Antibody side chains at the surface of a YbjN domain-containing protein

How does an antibody hold a surface that is both greasy and charged? This site on a YbjN domain-containing protein from Bacteroidales sets aromatic rings among acids, bases and amides, across helices, strands and loops. Covering a ring is usually favorable, but covering its polar neighbor strips away water, at a cost unless a new partner is supplied. All structures and binding outcomes here are computed predictions, not measurements.

Target sequence: MRQEEIVNEIIKKCGNAEIIPSMGWHFMYNGRNFFYITGKDDGMIRFCIPHLVKADGYDVTQLSEAINDTNRSVKFIKVVKLDCGSVSLNYDHKTSPDETAADIVSHIITALDFASAYLLNKLKRK

Starting antibody Fv: VH: QVQLQESGPGLVKPSQTLSLTCSFSGFKLTTDLVGVGWIRQPSGKGLEWLAHILADDDKSYNPSLKSRLTISKDTSKNQVSLKITSVTAADTAVYFCAHIGIIPYYFDYWGQGTLVTVSS VL: DIQMTQSTSSLSASVGDRVTITCRASQSIARGLNWYQQKPGKAVKLLIYYASKLASGVPSRFSGSGSGTDYTLTISSLQQEDFATYFCQQGYNPSTTFGQGTKLEIK

The two are predicted to dock like this:
Amino acid sequence: MRQEEIVNEIIKKCGNAEIIPSMGWHFMYNGRNFFYITGKDDGMIRFCIPHLVKADGYDVTQLSEAINDTNRSVKFIKVVKLDCGSVSLNYDHKTSPDETAADIVSHIITALDFASAYLLNKLKRK
Amino acid sequence: QVQLQESGPGLVKPSQTLSLTCSFSGFKLTTDLVGVGWIRQPSGKGLEWLAHILADDDKSYNPSLKSRLTISKDTSKNQVSLKITSVTAADTAVYFCAHIGIIPYYFDYWGQGTLVTVSS
Amino acid sequence: DIQMTQSTSSLSASVGDRVTITCRASQSIARGLNWYQQKPGKAVKLLIYYASKLASGVPSRFSGSGSGTDYTLTISSLQQEDFATYFCQQGYNPSTTFGQGTKLEIK
């Protein structure tokens, strides 16, 4: 699966994509910043939503419970609190030779969108 | 071409255990991110979700019926089974099995349903 | 336990009408809302998943919208074959629930 095939599916679903040198591609979907992270061609595709929330805006226990609940409840998504206090979501997908970008890119974007809304919903509910 | 078909006893006496089998083709419950669920519909009424089982053996049950339900899979036979203990007339319904997509949970392919009547 | 309410149990319309069916969740479900069509003697059919995504083979006259607790299914120009019962269902939680259904009848 080639990088240009993945980017074409991003543009087809989201209407935009911008190259970020030495990182990958940035795109907007549903008012959020998404990144397709390019790296070594090791058969893995990484998408993320960085900086969804800042930890210092929430009670420590509330945030920890929401992160844990999201990780337990939404498959494939990793929600990570970074040392800087930023909360980010990642989707890592191991590709196979028989897959096409059309099979997976829309799913990955939808899963990240759902997981972000899931986490935010848990944080609003106290 | 995902296909599912329910089989069941047709008639069950009160207090007995209802056993249902869903036989399917066009997917596997081993490596895919999919599942099979059971939904029922009493005559002239709405849809009621009962249980589902995912390919990774993760199971969920309707909380109001949880103590009476057991779902299991046999991946070598492409089958999912549901058991409902201590049946009453309230369990008379058409029983459907359905393929599950994940994120969110949705039922994208359904069987035709099998009628089960609980009567003495 | 997330309850789904379809406040209208029955709705009459004519071919060519624009029809809107509503569904309300007892809590925010983050667009984890799906729509189904059931005709007498037919298998249940998925129409819309994740609030607005059209299922494979579903005509483009069907659309879904909403967020939070309030969701709608819209049929832009009603066809004879669209007379059926429509159910919403939340897939936000693994413990999924259906609305009561809305029967769409010919006027």

H: and L: mark the antibody's heavy and light chains, and target residues carry no prefix. Numbering is sequential along each chain.

At the start, H:Asp56 and H:Asp58 form salt bridges with Lys75, H:Leu33 rests on Phe76, and H:Ile103 lies against Ala111 and Phe114. The light chain follows the helical stretch from Thr110 to Asn121. Each candidate is built on the baseline, the best design so far, and compared with it.

Is the L:Tyr92Ala candidate a poorer binder than the baseline? Result: yes, it is predicted to be poorer. In CDR-L3, the tyrosine lies against Phe114 and Tyr118 and hydrogen-bonds to Asn121. Alanine offers only a methyl group, and no reliable binding pose emerges, plausibly because both ring and hydroxyl are gone.

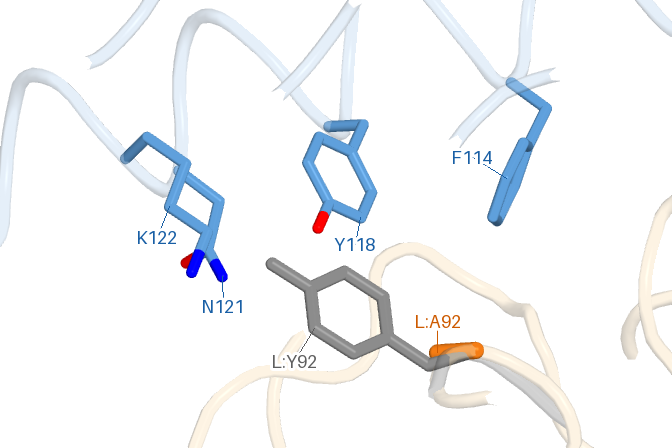
L:Tyr92Ala overlaid on the baseline pose near Phe114, Tyr118 and Asn121, with the old side chain gray, the new one orange and target residues blue. Throughout, dashed lines are the polar contacts of just the one model drawn; the text counts only contacts that most of the models share.

Is H:Asp32Arg a gain-of-affinity mutation? Result: yes, predicted affinity improves, and this becomes the baseline. The mutation reverses a charge in CDR-H1, yet neither side chain keeps a steady contact with the target, so the contacts leave the gain unexplained.

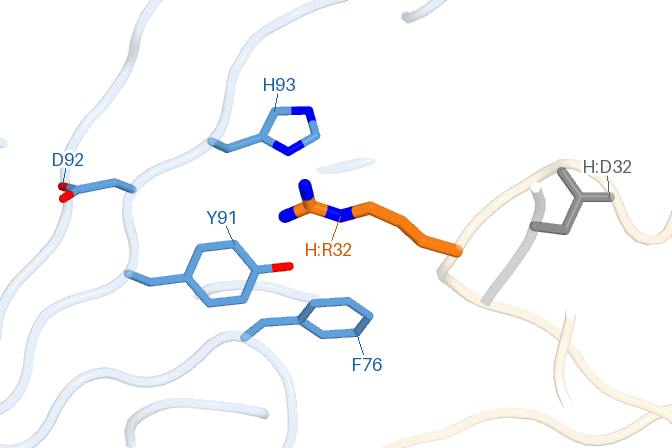
H:Asp32Arg, shown with target Phe76, Tyr91, Asp92 and His93.

Suppose we introduce L:Arg31Ile: what happens to binding? Result: predicted binding decreases sharply. This CDR-L1 arginine forms a salt bridge with Asp113. Isoleucine is shorter, branched and uncharged, and the candidate cannot be placed with confidence. Losing a positive charge near that acid is a possible cause.

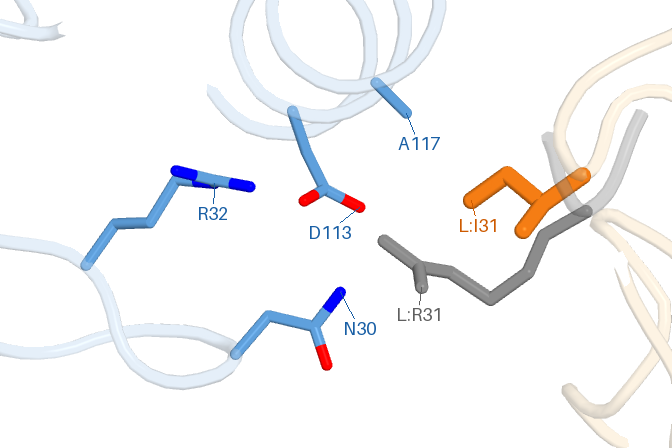
L:Arg31Ile, shown with target Asn30, Asp113 and Ala117.

Tighter or looser binding after H:Tyr105Trp/L:Tyr50His? Result: much looser, by prediction. H:Tyr105 in CDR-H3 only grazes Lys75, whereas L:Tyr50 in CDR-L2 covers Thr110 and Phe114 and hydrogen-bonds to Asp113 and the Phe114 backbone. The candidate has no dependable pose. Histidine may be too short to span those partners, but the bulkier tryptophan could also be responsible.

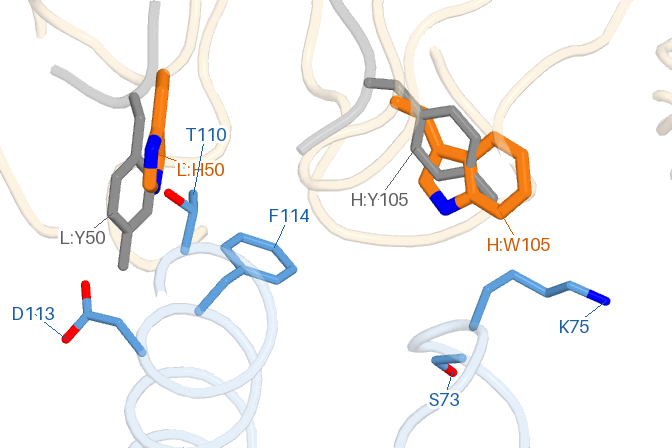
H:Tyr105Trp/L:Tyr50His, shown with target Lys75, Thr110, Asp113 and Phe114.

Would H:Arg32Val/L:Ser28His likely compromise the antibody's hold? Result: yes, the predicted hold is far weaker. H:Arg32 has no steady partner, while L:Ser28 in CDR-L1 makes both side-chain and backbone hydrogen bonds with Asn121. A histidine ring might disturb that close arrangement, but with two mutations and no trustworthy pose, we cannot assign the blame.

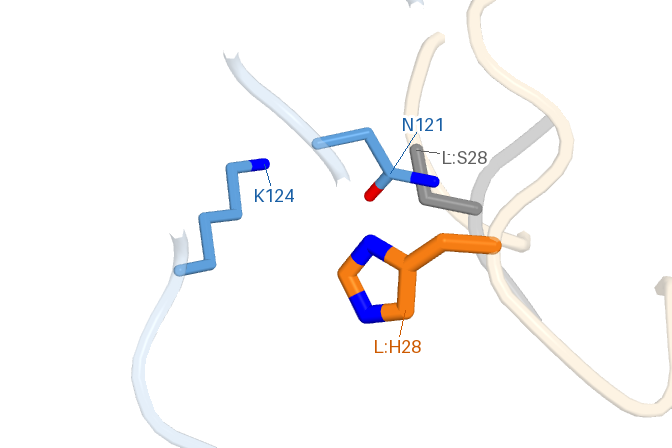
L:Ser28His, shown with target Asn121 and Lys124.

Is H:Leu33Asp/L:Tyr50Phe a poorer binder than the baseline? Result: yes, it is computed to be poorer. In CDR-H1, aspartate keeps leucine's contacts with Phe76 and His107 and adds a hydrogen bond to His107, while H:Arg32 gains one to His93. L:Phe50 still covers Thr110 and Phe114 but loses both of tyrosine's hydrogen bonds. That loss, or the cost of putting a carboxylate against Phe76, may outweigh the new bonds.

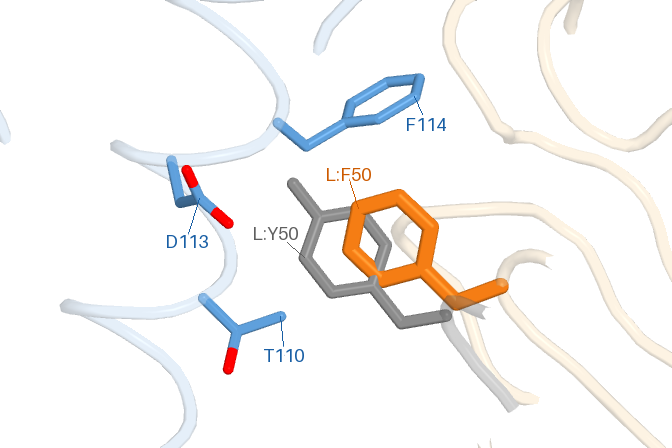
L:Tyr50Phe, shown with target Thr110, Asp113 and Phe114.

Does H:Arg32Trp/L:Ala30Arg bring a gain of affinity? Result: no, it greatly reduces predicted affinity. H:Arg32 has no steady contact to lose, but the small L:Ala30 of CDR-L1 sits against Ala117. Two alanines in contact suggest little room for arginine. The candidate's pose is uncertain, however, and the tryptophan may contribute.

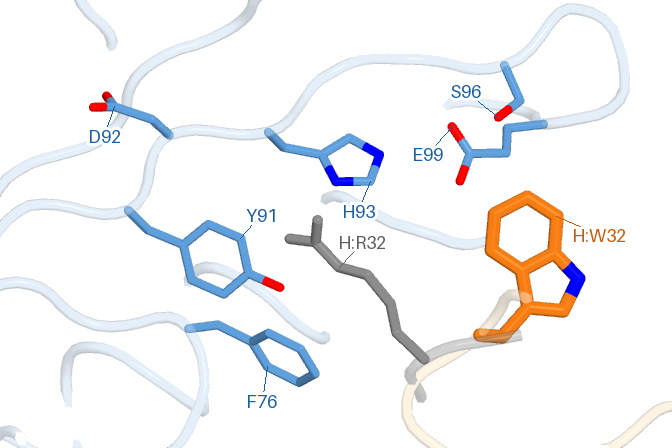
H:Arg32Trp overlaid on the baseline pose, with target Phe76, Tyr91, His93 and Glu99.

What happens to binding if we introduce L:Tyr92Phe? Result: computed binding falls steeply. Phenylalanine retains the ring that meets Phe114 and Tyr118 in the baseline but lacks the hydroxyl for Asn121, and no convincing pose is found. This suggests that the hydroxyl matters, although the contacts do not explain why phenylalanine fares worse than alanine.

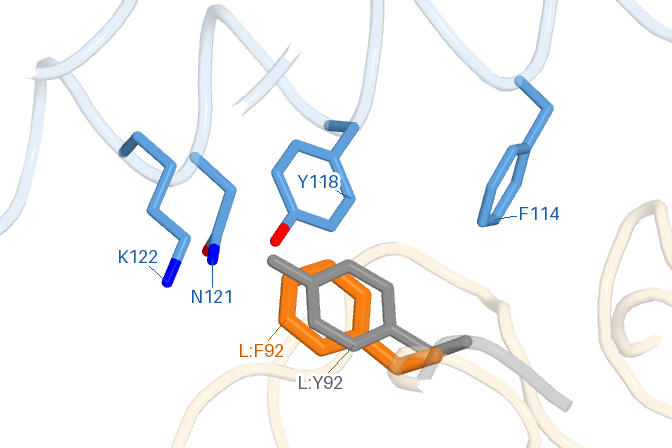
L:Tyr92Phe, shown with target Phe114, Tyr118 and Asn121.

Tighter or looser after H:Arg32Leu? Result: looser, in the prediction. Leucine settles against Phe76, where arginine has no steady contact, so an added contact need not mean a better design. Arginine now outranks both aspartate and leucine, perhaps through longer-range attraction to the target's acids, though the contacts cannot establish this.

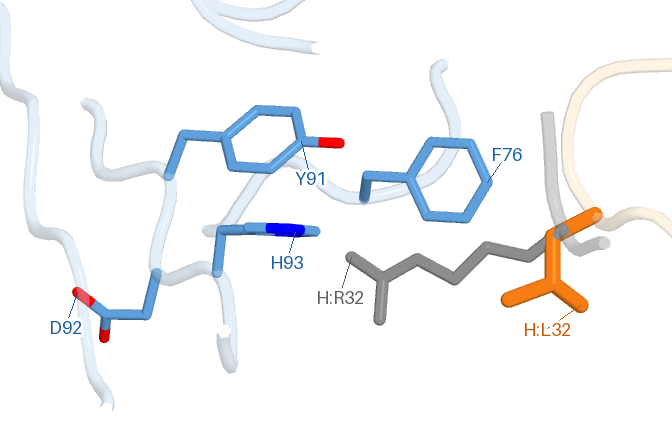
H:Arg32Leu, shown with target Phe76, Tyr91, Asp92 and His93.

Would H:Arg32Val/L:Tyr50Thr compromise the hold on the target? Result: yes, it is expected to do so severely. H:Arg32 again gives up no steady contact, and the candidate finds no reliable placement. Threonine has a hydroxyl, but probably cannot reach Asp113 or cover Thr110 and Phe114 as tyrosine does. Its effect cannot be separated from that of the valine.

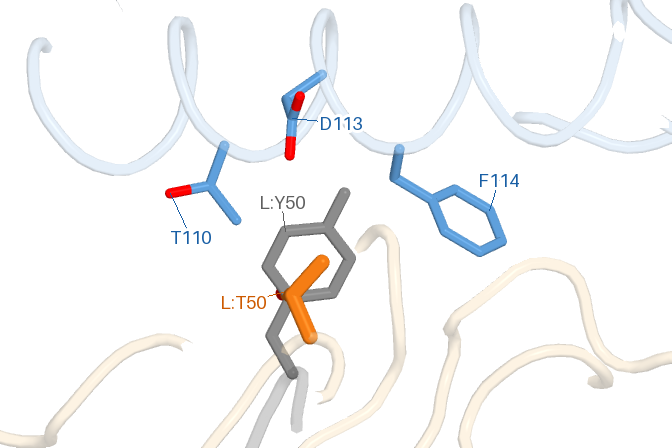
L:Tyr50Thr, shown with target Thr110, Asp113 and Phe114.

Is H:Leu33Tyr/L:Lys53Asn a poorer binder than the baseline? Result: no, it is predicted to be better, and both mutations are carried forward. H:Tyr33 keeps leucine's contact with His107 but leaves Phe76. In CDR-L2, a lysine close to the like-charged Lys13 becomes a neutral asparagine that hydrogen-bonds to Tyr29. Relief of repulsion is plausible, though neither mutation is tested alone.

The wider interface shifts too. H:Ile103 now meets Lys75, H:Pro104 meets Phe114, and L:Tyr50 bonds to the Asp113 backbone. Meanwhile, L:Ser28 loses its backbone hydrogen bond with Asn121, and L:Arg31 its salt bridge with Asp113, so that bridge is evidently dispensable here.

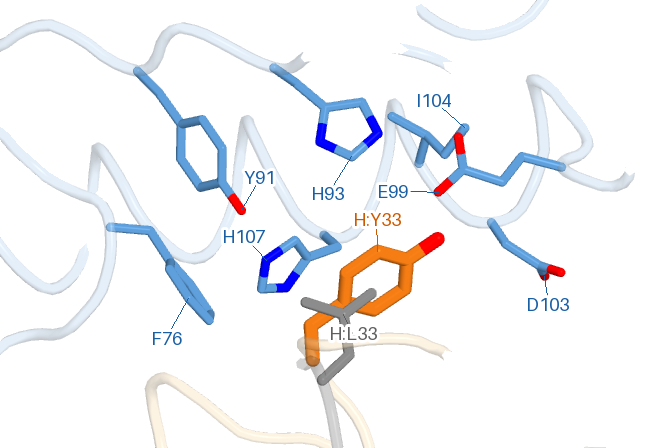
H:Leu33Tyr, shown with target Phe76, His93, Glu99 and His107.

Is H:Tyr33Phe/L:Gly32His a gain-of-affinity pair? Result: no, modelled affinity is far lower. H:Tyr33 leans on His107, and L:Gly32 in CDR-L1 just brushes Phe114. A ring in place of glycine could crowd the target helix, but without a credible pose we cannot exclude an effect of the missing tyrosine hydroxyl.

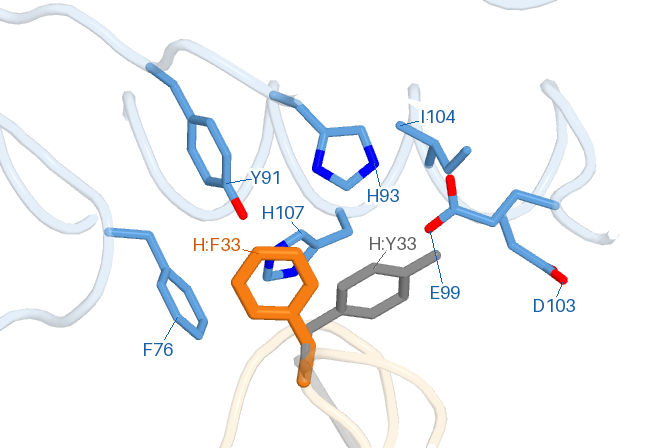
H:Tyr33Phe overlaid on the baseline pose, with target His93, Glu99 and His107.

Suppose we make H:Asp56Glu/L:Gly32Arg: what happens to binding? Result: predicted binding decreases greatly. Glutamate keeps the CDR-H2 charge that pairs with Lys75 but extends it by one carbon, while arginine adds a long side chain where glycine skims Phe114. No clear pose emerges. Crowding, a displaced salt bridge or both could account for the loss.

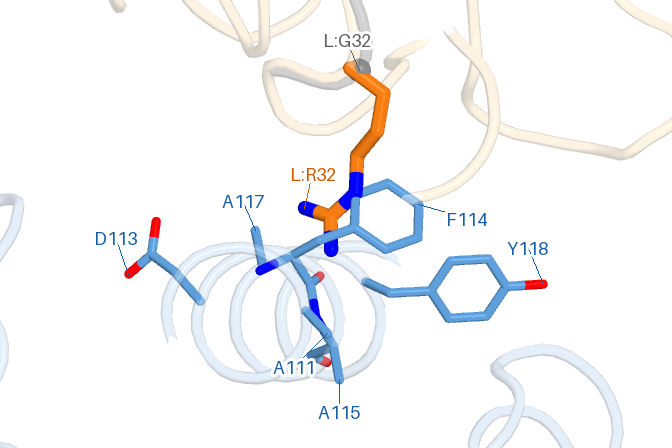
L:Gly32Arg overlaid on the baseline pose, with target Asp113, Phe114, Ala117 and Tyr118.

Tighter or looser binding after H:Gly101Lys? Result: much tighter, by prediction, and this becomes the baseline. The CDR-H3 glycine has no steady target contact, whereas lysine reaches Asp103 and forms a salt bridge. H:Tyr33 also gains contact with His93. This single mutation earns the credit, most likely because its long, positive side chain engages an acid without sacrificing an existing contact.

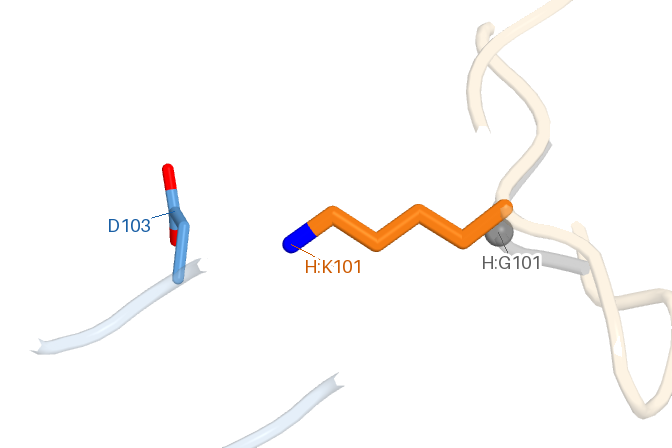
H:Gly101Lys, shown with target Asp103.

Would L:Tyr92Ile likely compromise the hold? Result: yes, the modelled hold weakens. Isoleucine preserves the packing against Phe114 and Tyr118, but the hydrogen bond to Asn121 disappears. A greasy side chain appears to do only part of the job at this position.

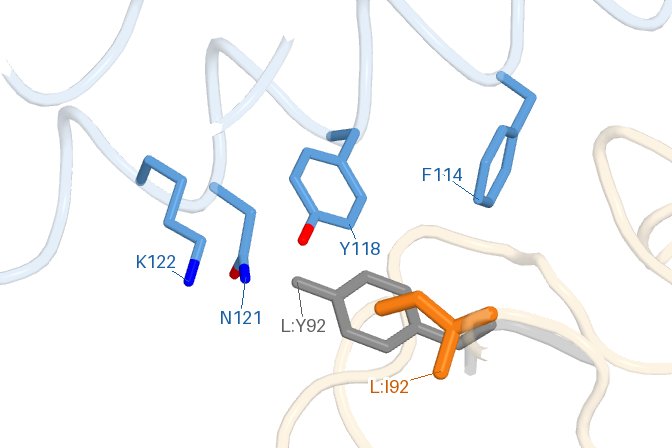
L:Tyr92Ile, shown with target Phe114, Tyr118 and Asn121.

Is H:Tyr33Phe/L:Ala30Ser a poorer binder than the baseline? Result: no, it is predicted to be about equivalent, and the baseline stays. Phenylalanine gives up the hydrogen bond that H:Tyr33 now makes to Glu99, keeps His93 and His107, and adds contacts with Asp103 and Ile104. Serine touches Ala117 as alanine does. Elsewhere, H:Thr31 bonds to Glu99 and H:Ile102 gains a backbone hydrogen bond with His107, while L:Tyr92 loses its bond to Asn121. These exchanges may roughly cancel. The tolerance of H:Phe33 here also points toward L:Gly32His as the likelier trouble in the earlier pair.

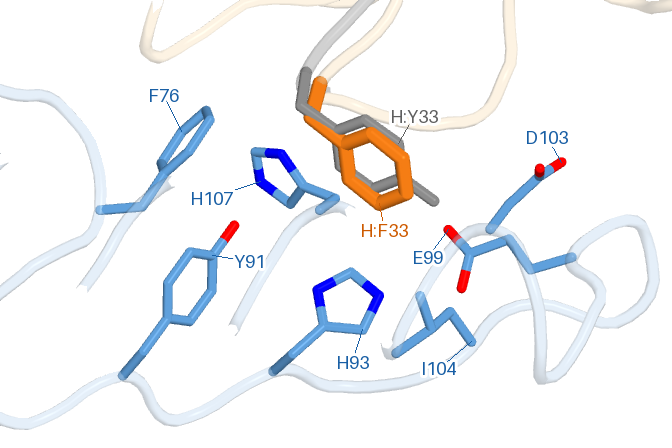
H:Tyr33Phe, shown with target His93, Glu99, Asp103, Ile104 and His107.

Is L:Tyr92Leu a gain-of-affinity mutation? Result: no, it reduces predicted affinity. Like isoleucine, leucine lies against Phe114 and Tyr118 and offers Asn121 no hydrogen bond. Tyrosine outranks every replacement tried here, plausibly because it alone combines a broad ring with a polar tip.

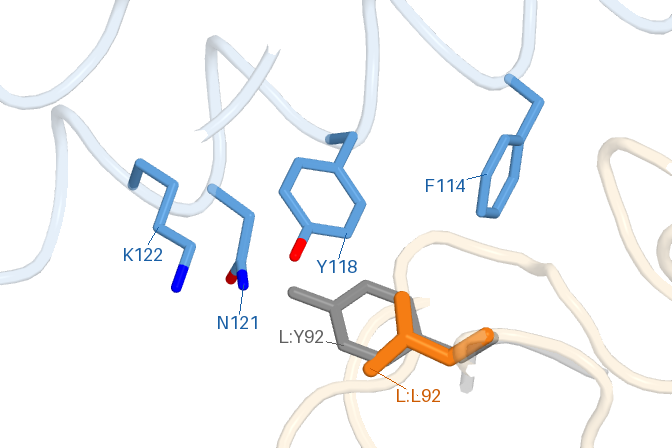
L:Tyr92Leu, shown with target Phe114, Tyr118 and Asn121.

The best design overall carries H:Asp32Arg/H:Leu33Tyr/H:Gly101Lys/L:Lys53Asn. It is predicted to bind far better than the start, and its interface is modelled with confidence.

Final sequence: VH: QVQLQESGPGLVKPSQTLSLTCSFSGFKLTTRYVGVGWIRQPSGKGLEWLAHILADDDKSYNPSLKSRLTISKDTSKNQVSLKITSVTAADTAVYFCAHIKIIPYYFDYWGQGTLVTVSS VL: DIQMTQSTSSLSASVGDRVTITCRASQSIARGLNWYQQKPGKAVKLLIYYASNLASGVPSRFSGSGSGTDYTLTISSLQQEDFATYFCQQGYNPSTTFGQGTKLEIK

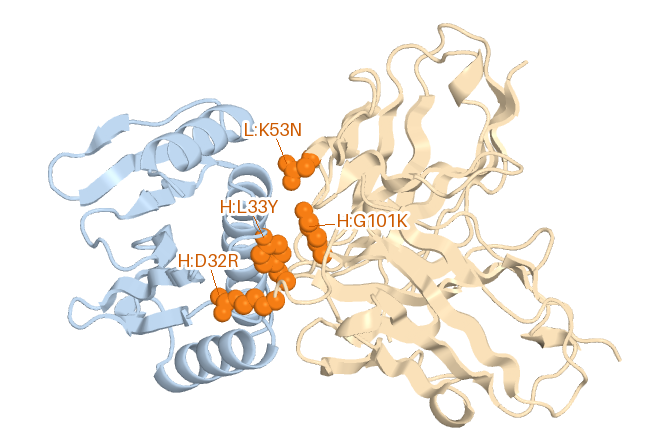
The whole final complex, with the target pale blue, the antibody pale orange and side chains that differ from the start as orange spheres.

What, then, does this target want from a binder? The predictions favor nonpolar cover for Phe114, supplied by H:Ile103, H:Pro104, L:Tyr50 and L:Tyr92, with the two tyrosines also bonding to Asp113 and Asn121, respectively. The case for tyrosine is direct at L:92, while at L:50 it rests on paired mutations.

Around that center, they favor complementary charges: H:Asp56 and H:Asp58 for Lys75, and H:Lys101 for Asp103. Arginine is preferred at H:32, where it finally rests on Phe76, although the reason remains unclear. An aromatic ring at H:33 against His93 and His107 is favored in company with a neutral hydrogen-bonding residue at L:53, facing Tyr29.

The predictions argue against trading either light-chain tyrosine for packing alone, and against isoleucine in place of L:Arg31, even though its salt bridge does not persist. More tentatively, since the evidence comes from pairs, they favor keeping positive charge away from Lys13 and keeping L:28, L:30 and L:32 small, where CDR-L1 runs close to the target helix.